User: The target is an ABM domain-containing protein from Alphaproteobacteria: MTQEIVVVNFYALRDADGFERALKSLVPRVRLQGHPGLKSYRFFGSGPKERRLVAIYDGPEAWVGHHDLIMGWQEMVALRAAARLARVDLYGPLTPPMRDWIDQMGLGNKVRHQGEAIAGFRR

The starting design is a 91-residue minibinder: SLAVRVAALFGALHGILRRLQRRARTGGEEMKRIAREFDKINRKLARLNSAYEDSDDPEEKRRLLEAMIKVIREMVAFIAKHVPEELPALN

Co-folded model of the target and the binder:
Amino acid sequence: MTQEIVVVNFYALRDADGFERALKSLVPRVRLQGHPGLKSYRFFGSGPKERRLVAIYDGPEAWVGHHDLIMGWQEMVALRAAARLARVDLYGPLTPPMRDWIDQMGLGNKVRHQGEAIAGFRR
Amino acid sequence: SLAVRVAALFGALHGILRRLQRRARTGGEEMKRIAREFDKINRKLARLNSAYEDSDDPEEKRRLLEAMIKVIREMVAFIAKHVPEELPALN
């Protein structure tokens, strides 16, 4: 089970300064204490009230493990206070354990499965 | 604040659900029943949390937070009755 997962999270900002402060504490913590199967975790601006996270996971178990690990972190609570999660575009396998996690968190209306890889590579 | 505490409890309760489901995979029918029943209550909390996070109306957010607290109390009572060993995870 080594199929890579790429997600794009779309955030609608409530508080741009608060979001920036939350990222300054969250990103280092994820880097140092995060799940080893989370391979890339980068936030981007895409407009004055919009931000995007692009994340890459080794596979379904890493996706679930990451979210189980960070869900209760104070840094994540701060991030969610500063922005609303509007959409998640998910590329790669979407397995029953992932679907369970999404449903248990009430995110079924936010996650858009974009399909599995049909060709490509990563160096 | 109360909202920060509720958000932390939501995460902790979800973590407990995940542990119960792992135990249920190798457990007997009673553990499977417990995990299913807790999941049902958790889904109520998850729907409320989603509505809370999507709302921009302070009065609506207040009402949703109160409803979430009621469900959290139901979940804590369930834990105390069926899986009291999980109670420390809520502190």

Where do they meet?

Expert: The binder's first two helices lie against a largely helical site, including the target's Asp68, Val77, Arg80, Trp101, Gln104 and Met105, with Arg84 on a strand and Arg14 and Lys110 in loops. All structures and effects on binding here are inferred by computation, not observed.

User: With the starting design as the template, meaning the best so far, what does Leu17Val do?

Expert: Predicted affinity is about unchanged. In binder helix 1, leucine rests against the target's Gln104, whereas the shorter valine only grazes it, so this contact seems to contribute little.

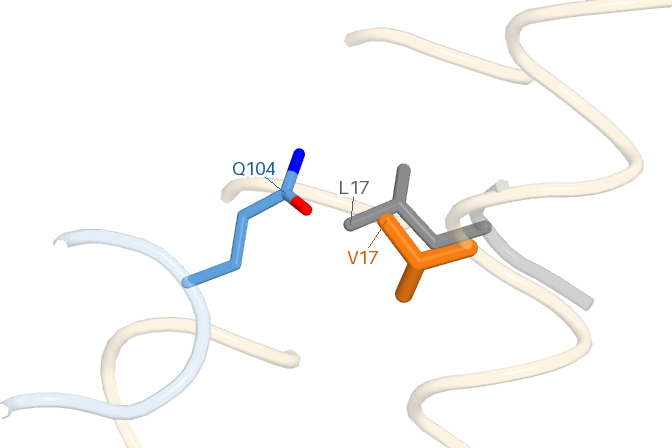
Leu17Val beside target Gln104, with the old side chain gray, the new one orange and the target blue. The close-ups each come from a single predicted structure, whose polar contacts are dashed; the text goes by what most predictions agree on, which may be fewer bonds.

User: And Phe10Tyr, in the same helix?

Expert: The mutant matches the template in predicted affinity. Either ring lies against the target's Met105, and tyrosine adds a hydrogen bond to its backbone. That bond may merely repay the cost of taking the hydroxyl out of water.

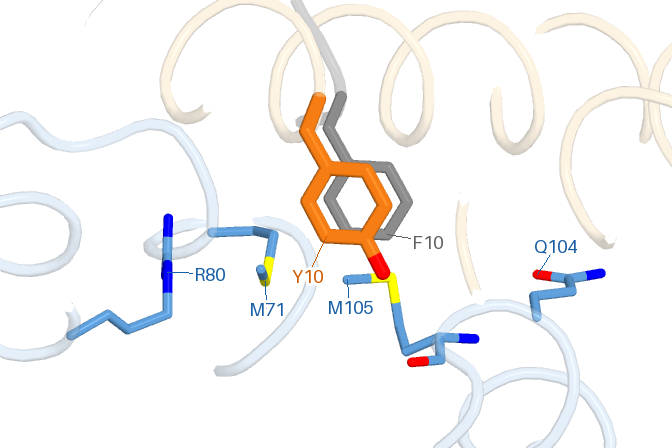
Phe10Tyr with target Met71, Arg80, Gln104 and Met105.

User: What about Asn42Thr, in helix 2?

Expert: Predicted affinity holds steady. Asparagine hydrogen-bonds to the backbone of the target's Gln104, while threonine hardly reaches that residue, suggesting the bond is dispensable.

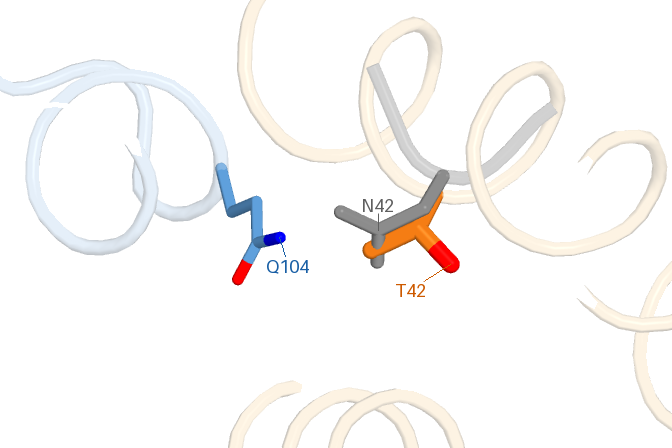
Asn42Thr beside target Gln104.

User: How does Arg43Leu fare?

Expert: There is no real shift in predicted affinity. Charged or hydrophobic, this helix 2 side chain only brushes the target's Asp103.

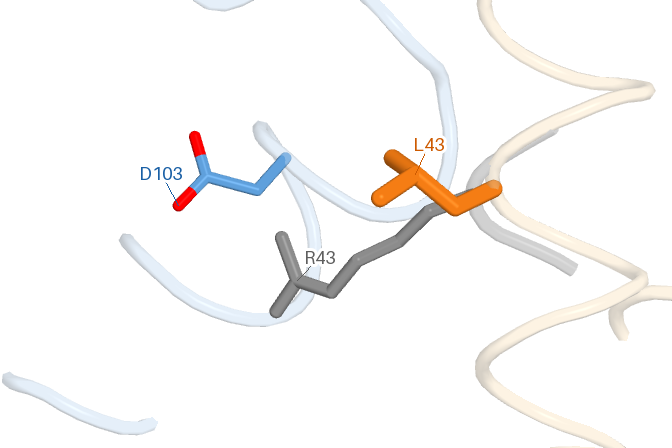
Arg43Leu beside target Asp103.

User: What happens with Gln21His?

Expert: Predicted affinity stays level. The helix 1 glutamine hydrogen-bonds to the target's Gln104, and histidine keeps only a faint contact. Water may satisfy that target residue about equally well.

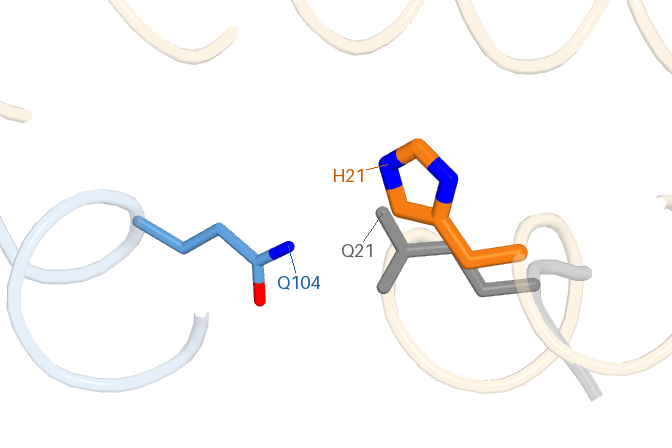
Gln21His beside target Gln104.

User: And Arg43Gly?

Expert: This leaves predicted affinity much as it is. Arginine's marginal contact with the target's Asp103 disappears, and nothing lasting replaces it. Glycine tends to destabilize helices, but no penalty is evident here.

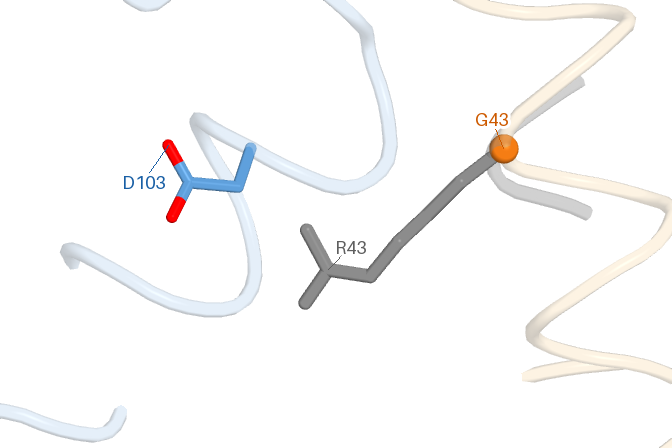
Arg43Gly near target Asp103.

User: What does Ser50Asn do?

Expert: Predicted affinity hardly moves. From helix 2, serine skims the target's loop residues Gly106 and Asn109, while asparagine hydrogen-bonds to the target backbone at Met105 and Gly106. As with Phe10Tyr, new polar contacts bring no clear gain.

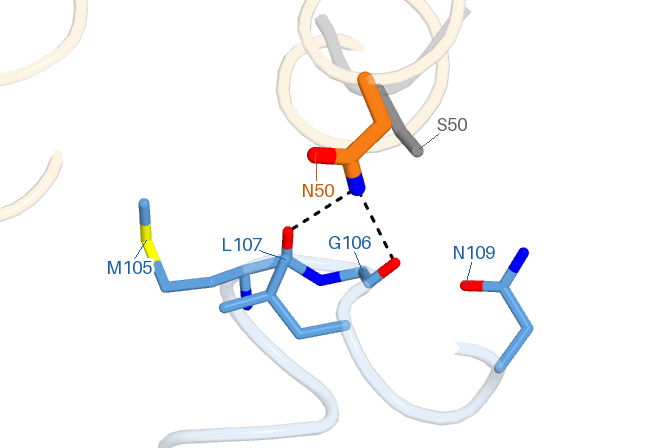
Ser50Asn with target Met105, Gly106, Leu107 and Asn109.

User: How about Asp54Tyr?

Expert: Predicted affinity decreases sharply. The helix 2 aspartate lies against the target's Arg84 and forms a salt bridge with its Lys110, whereas tyrosine finds no stable partner. This positively charged patch probably suits a compact carboxylate far better than a bulky neutral ring.

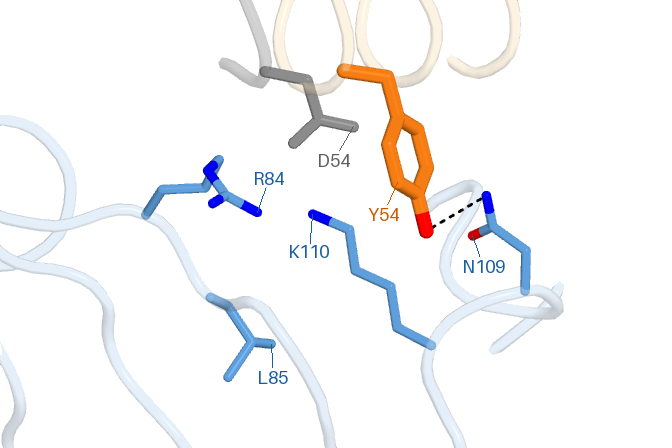
Asp54Tyr with target Arg84, Leu85, Asn109 and Lys110.

User: And Asn42Leu?

Expert: Predicted affinity is comparable to the template's. Leucine's side chain cannot make asparagine's hydrogen bond to the backbone of target Gln104 and scarcely meets that residue. Together with Asn42Thr, this argues that little depends on the bond.

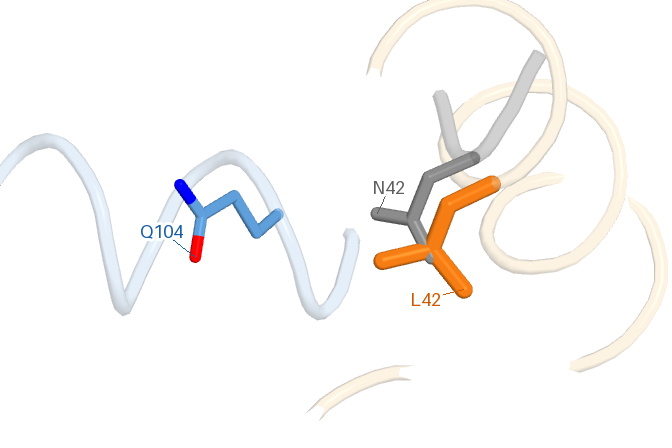
Asn42Leu beside target Gln104.

User: What about Gln21Leu?

Expert: The substitution is roughly neutral for predicted affinity. The hydrogen bond to the target's Gln104 gives way to a glancing contact, as with histidine, so the position apparently need not be polar.

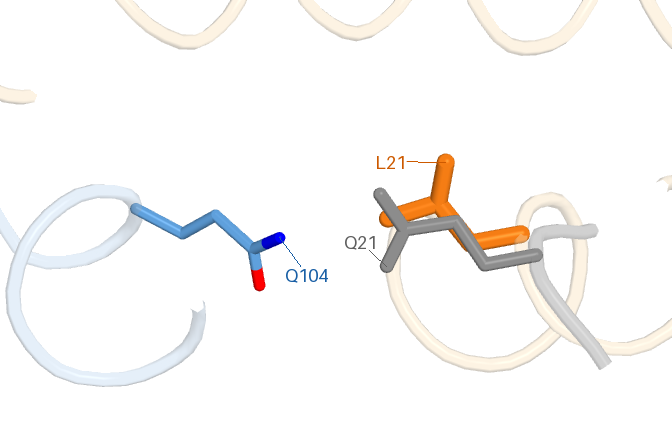
Gln21Leu beside target Gln104.

User: What comes of Gly11Trp, in helix 1?

Expert: Predicted affinity remains about the same, and the starting design is still the template. Glycine just brushes the target's Met71, while tryptophan presses against the target's Met71, Gly72, Arg80 and Met105. The contacts do not explain why this broader packing earns nothing.

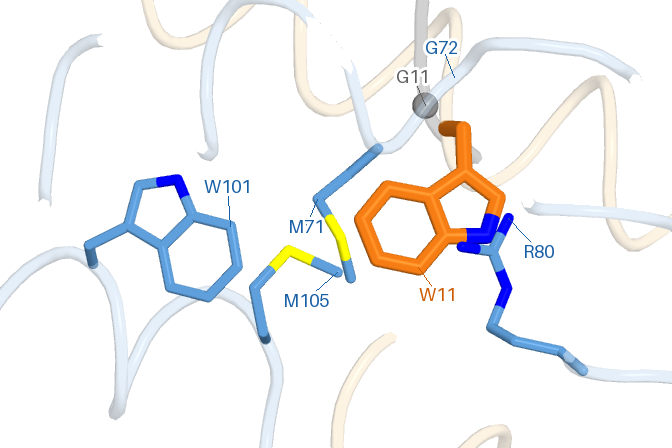
Gly11Trp with target Met71, Gly72, Arg80, Trp101 and Met105.

User: And Ala7Leu?

Expert: Predicted affinity increases greatly, and this mutant becomes the template. In helix 1, alanine touches the target's Val77, whereas leucine reaches its Arg80 and Ala81. The larger side chain plausibly buries more nonpolar surface along that target helix, including the hydrocarbon stem of the arginine. The binder's Glu53 also gains a salt bridge with target Arg14, which may contribute.

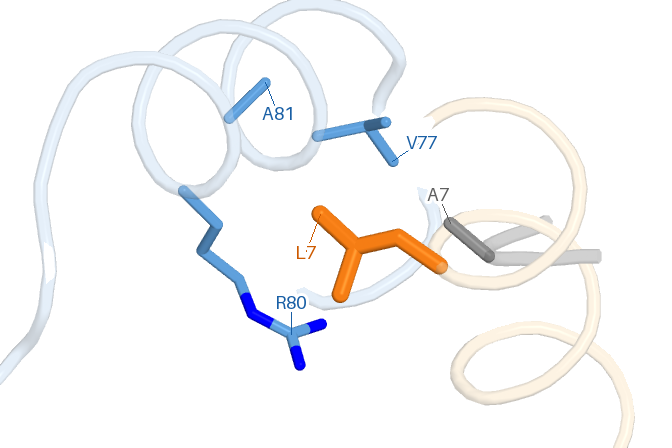
Ala7Leu with target Val77, Arg80 and Ala81.

User: With Leu7 in place, what does Arg18Thr do?

Expert: It causes a large decrease in predicted affinity. The helix 1 arginine lies against the target's Trp101 and Asp68, forming a salt bridge with the latter. Short, uncharged threonine hardly reaches Asp68, and the binder's Arg22 loses its own bridge to that residue. Losing this charge pairing likely outweighs a new contact between binder His14 and target Met71.

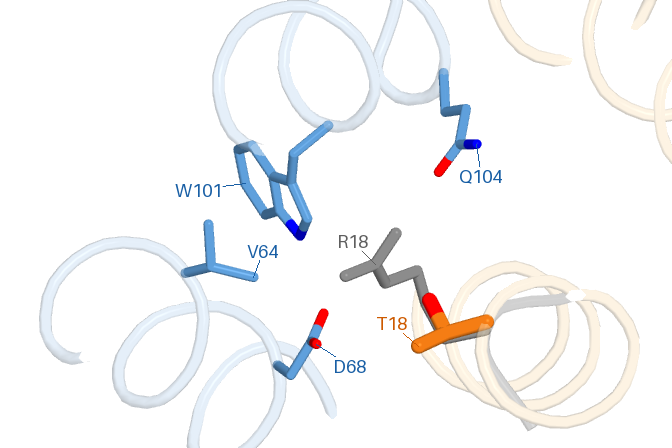
Arg18Thr with target Val64, Asp68, Trp101 and Gln104.

User: How does His14Gln compare with the template?

Expert: Predicted affinity decreases steeply. From helix 1, histidine nestles against the target's Trp101, Gln104 and Met105 and hydrogen-bonds to Gln104. Glutamine still bonds to Gln104 and touches Met105, adding target Met71, but loses the packing against Trp101 and Gln104, which may need a ring.

The effects also spread. The binder's Gln21, Ala46 and Glu53 lose interactions with the target's Gln104, Met105 and Arg14, respectively. New contacts from binder Arg18 to target Gln104, and from binder Ser55 and Asp56 to target Arg14, apparently do not compensate.

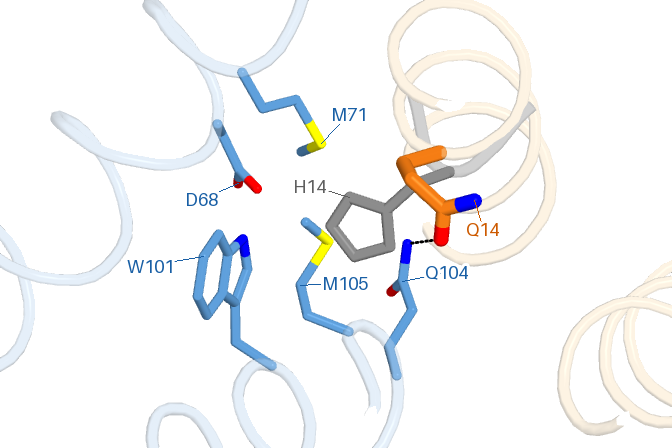
His14Gln with target Asp68, Met71, Trp101, Gln104 and Met105.

User: And His14Asp?

Expert: Predicted affinity decreases by a wide margin. The mutant cannot be placed reliably on the target, so its contacts are unknown. A plausible cause is that aspartate removes the ring and puts a negative charge beside the target's largely nonpolar Trp101 and Met105.

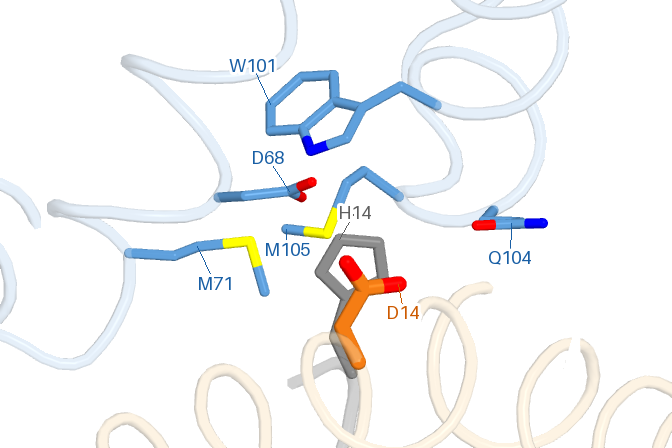
His14Asp with target Asp68, Met71, Trp101, Gln104 and Met105.

User: What about His14Phe?

Expert: Predicted affinity is essentially unchanged, so the template keeps histidine. Phenylalanine preserves the packing against the target's Trp101, Gln104 and Met105 and also meets its Met71. Histidine's hydrogen bond to Gln104 goes, while binder Arg18 gains one. Taken with glutamine and aspartate, this suggests that an aromatic ring matters more here than hydrogen bonding.

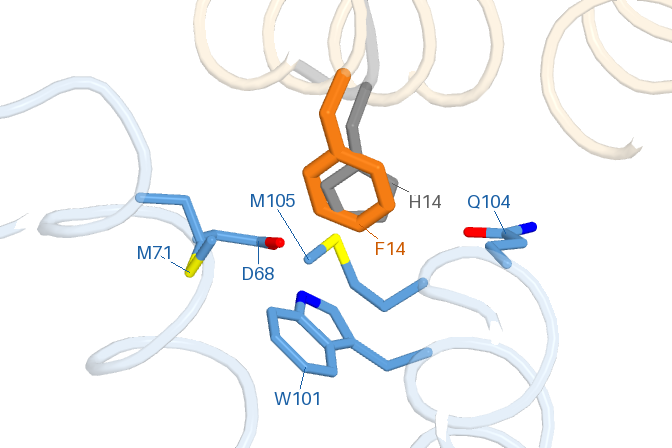
His14Phe with target Asp68, Met71, Trp101, Gln104 and Met105.

User: What does Gly11Leu do?

Expert: Predicted affinity increases, making this mutant the template. Where glycine only grazes the target's Met71, leucine settles against its Val77 and Met105. Elsewhere, binder Arg18 takes over from His14 in hydrogen-bonding to target Gln104, binder Glu53 meets target Arg84, and binder Ala46 leaves target Met105.

Leucine probably fills a hydrophobic gap. Tryptophan brings no gain here, so shape may count more than bulk, although that mutant also lacks Leu7, which clouds the comparison.

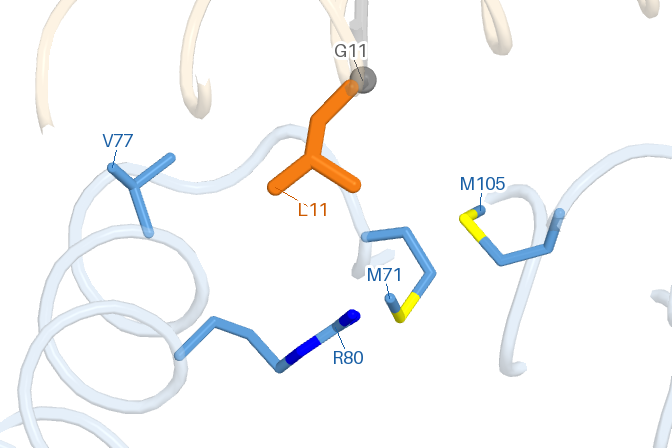
Gly11Leu with target Met71, Val77, Arg80 and Met105.

User: Which design is best overall?

Expert: The one carrying Ala7Leu and Gly11Leu, with a confidently modelled interface and a predicted affinity far above the starting design's.

Its sequence is: SLAVRVLALFLALHGILRRLQRRARTGGEEMKRIAREFDKINRKLARLNSAYEDSDDPEEKRRLLEAMIKVIREMVAFIAKHVPEELPALN

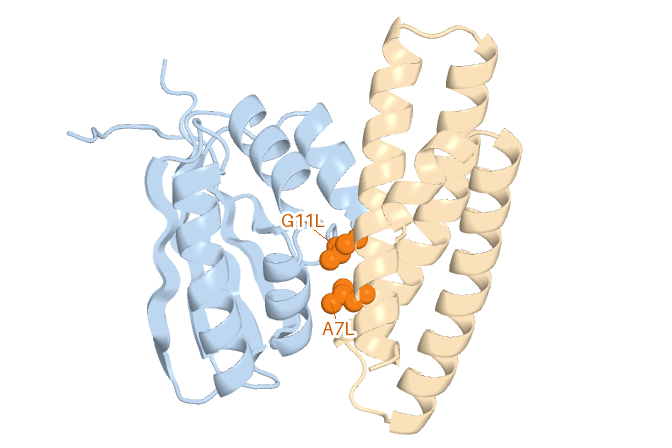
The final complex, with the target pale blue, the binder pale orange and the Ala7Leu and Gly11Leu side chains as orange spheres.

User: So what does this target want from a binder?

Expert: The predictions favor a hydrophobic face on helix 1, supported by complementary charges. Leucines suit binder positions 7 and 11, together covering the target's Val77, Arg80, Ala81 and Met105. Position 14 favors a ring, histidine or phenylalanine, against the target's Trp101, Gln104 and Met105. The binder's Arg18 supplies a long, positive side chain for target Asp68, and its Asp54 a negative one for target Arg84 and Lys110.

The changes to avoid, judging by predicted affinity, are removing either charge or replacing the ring at position 14 with glutamine or aspartate. Binder positions 10, 17, 21, 42, 43 and 50 tolerate the substitutions tried, and extra hydrogen bonds to the target backbone around Met105 offer no clear predicted benefit.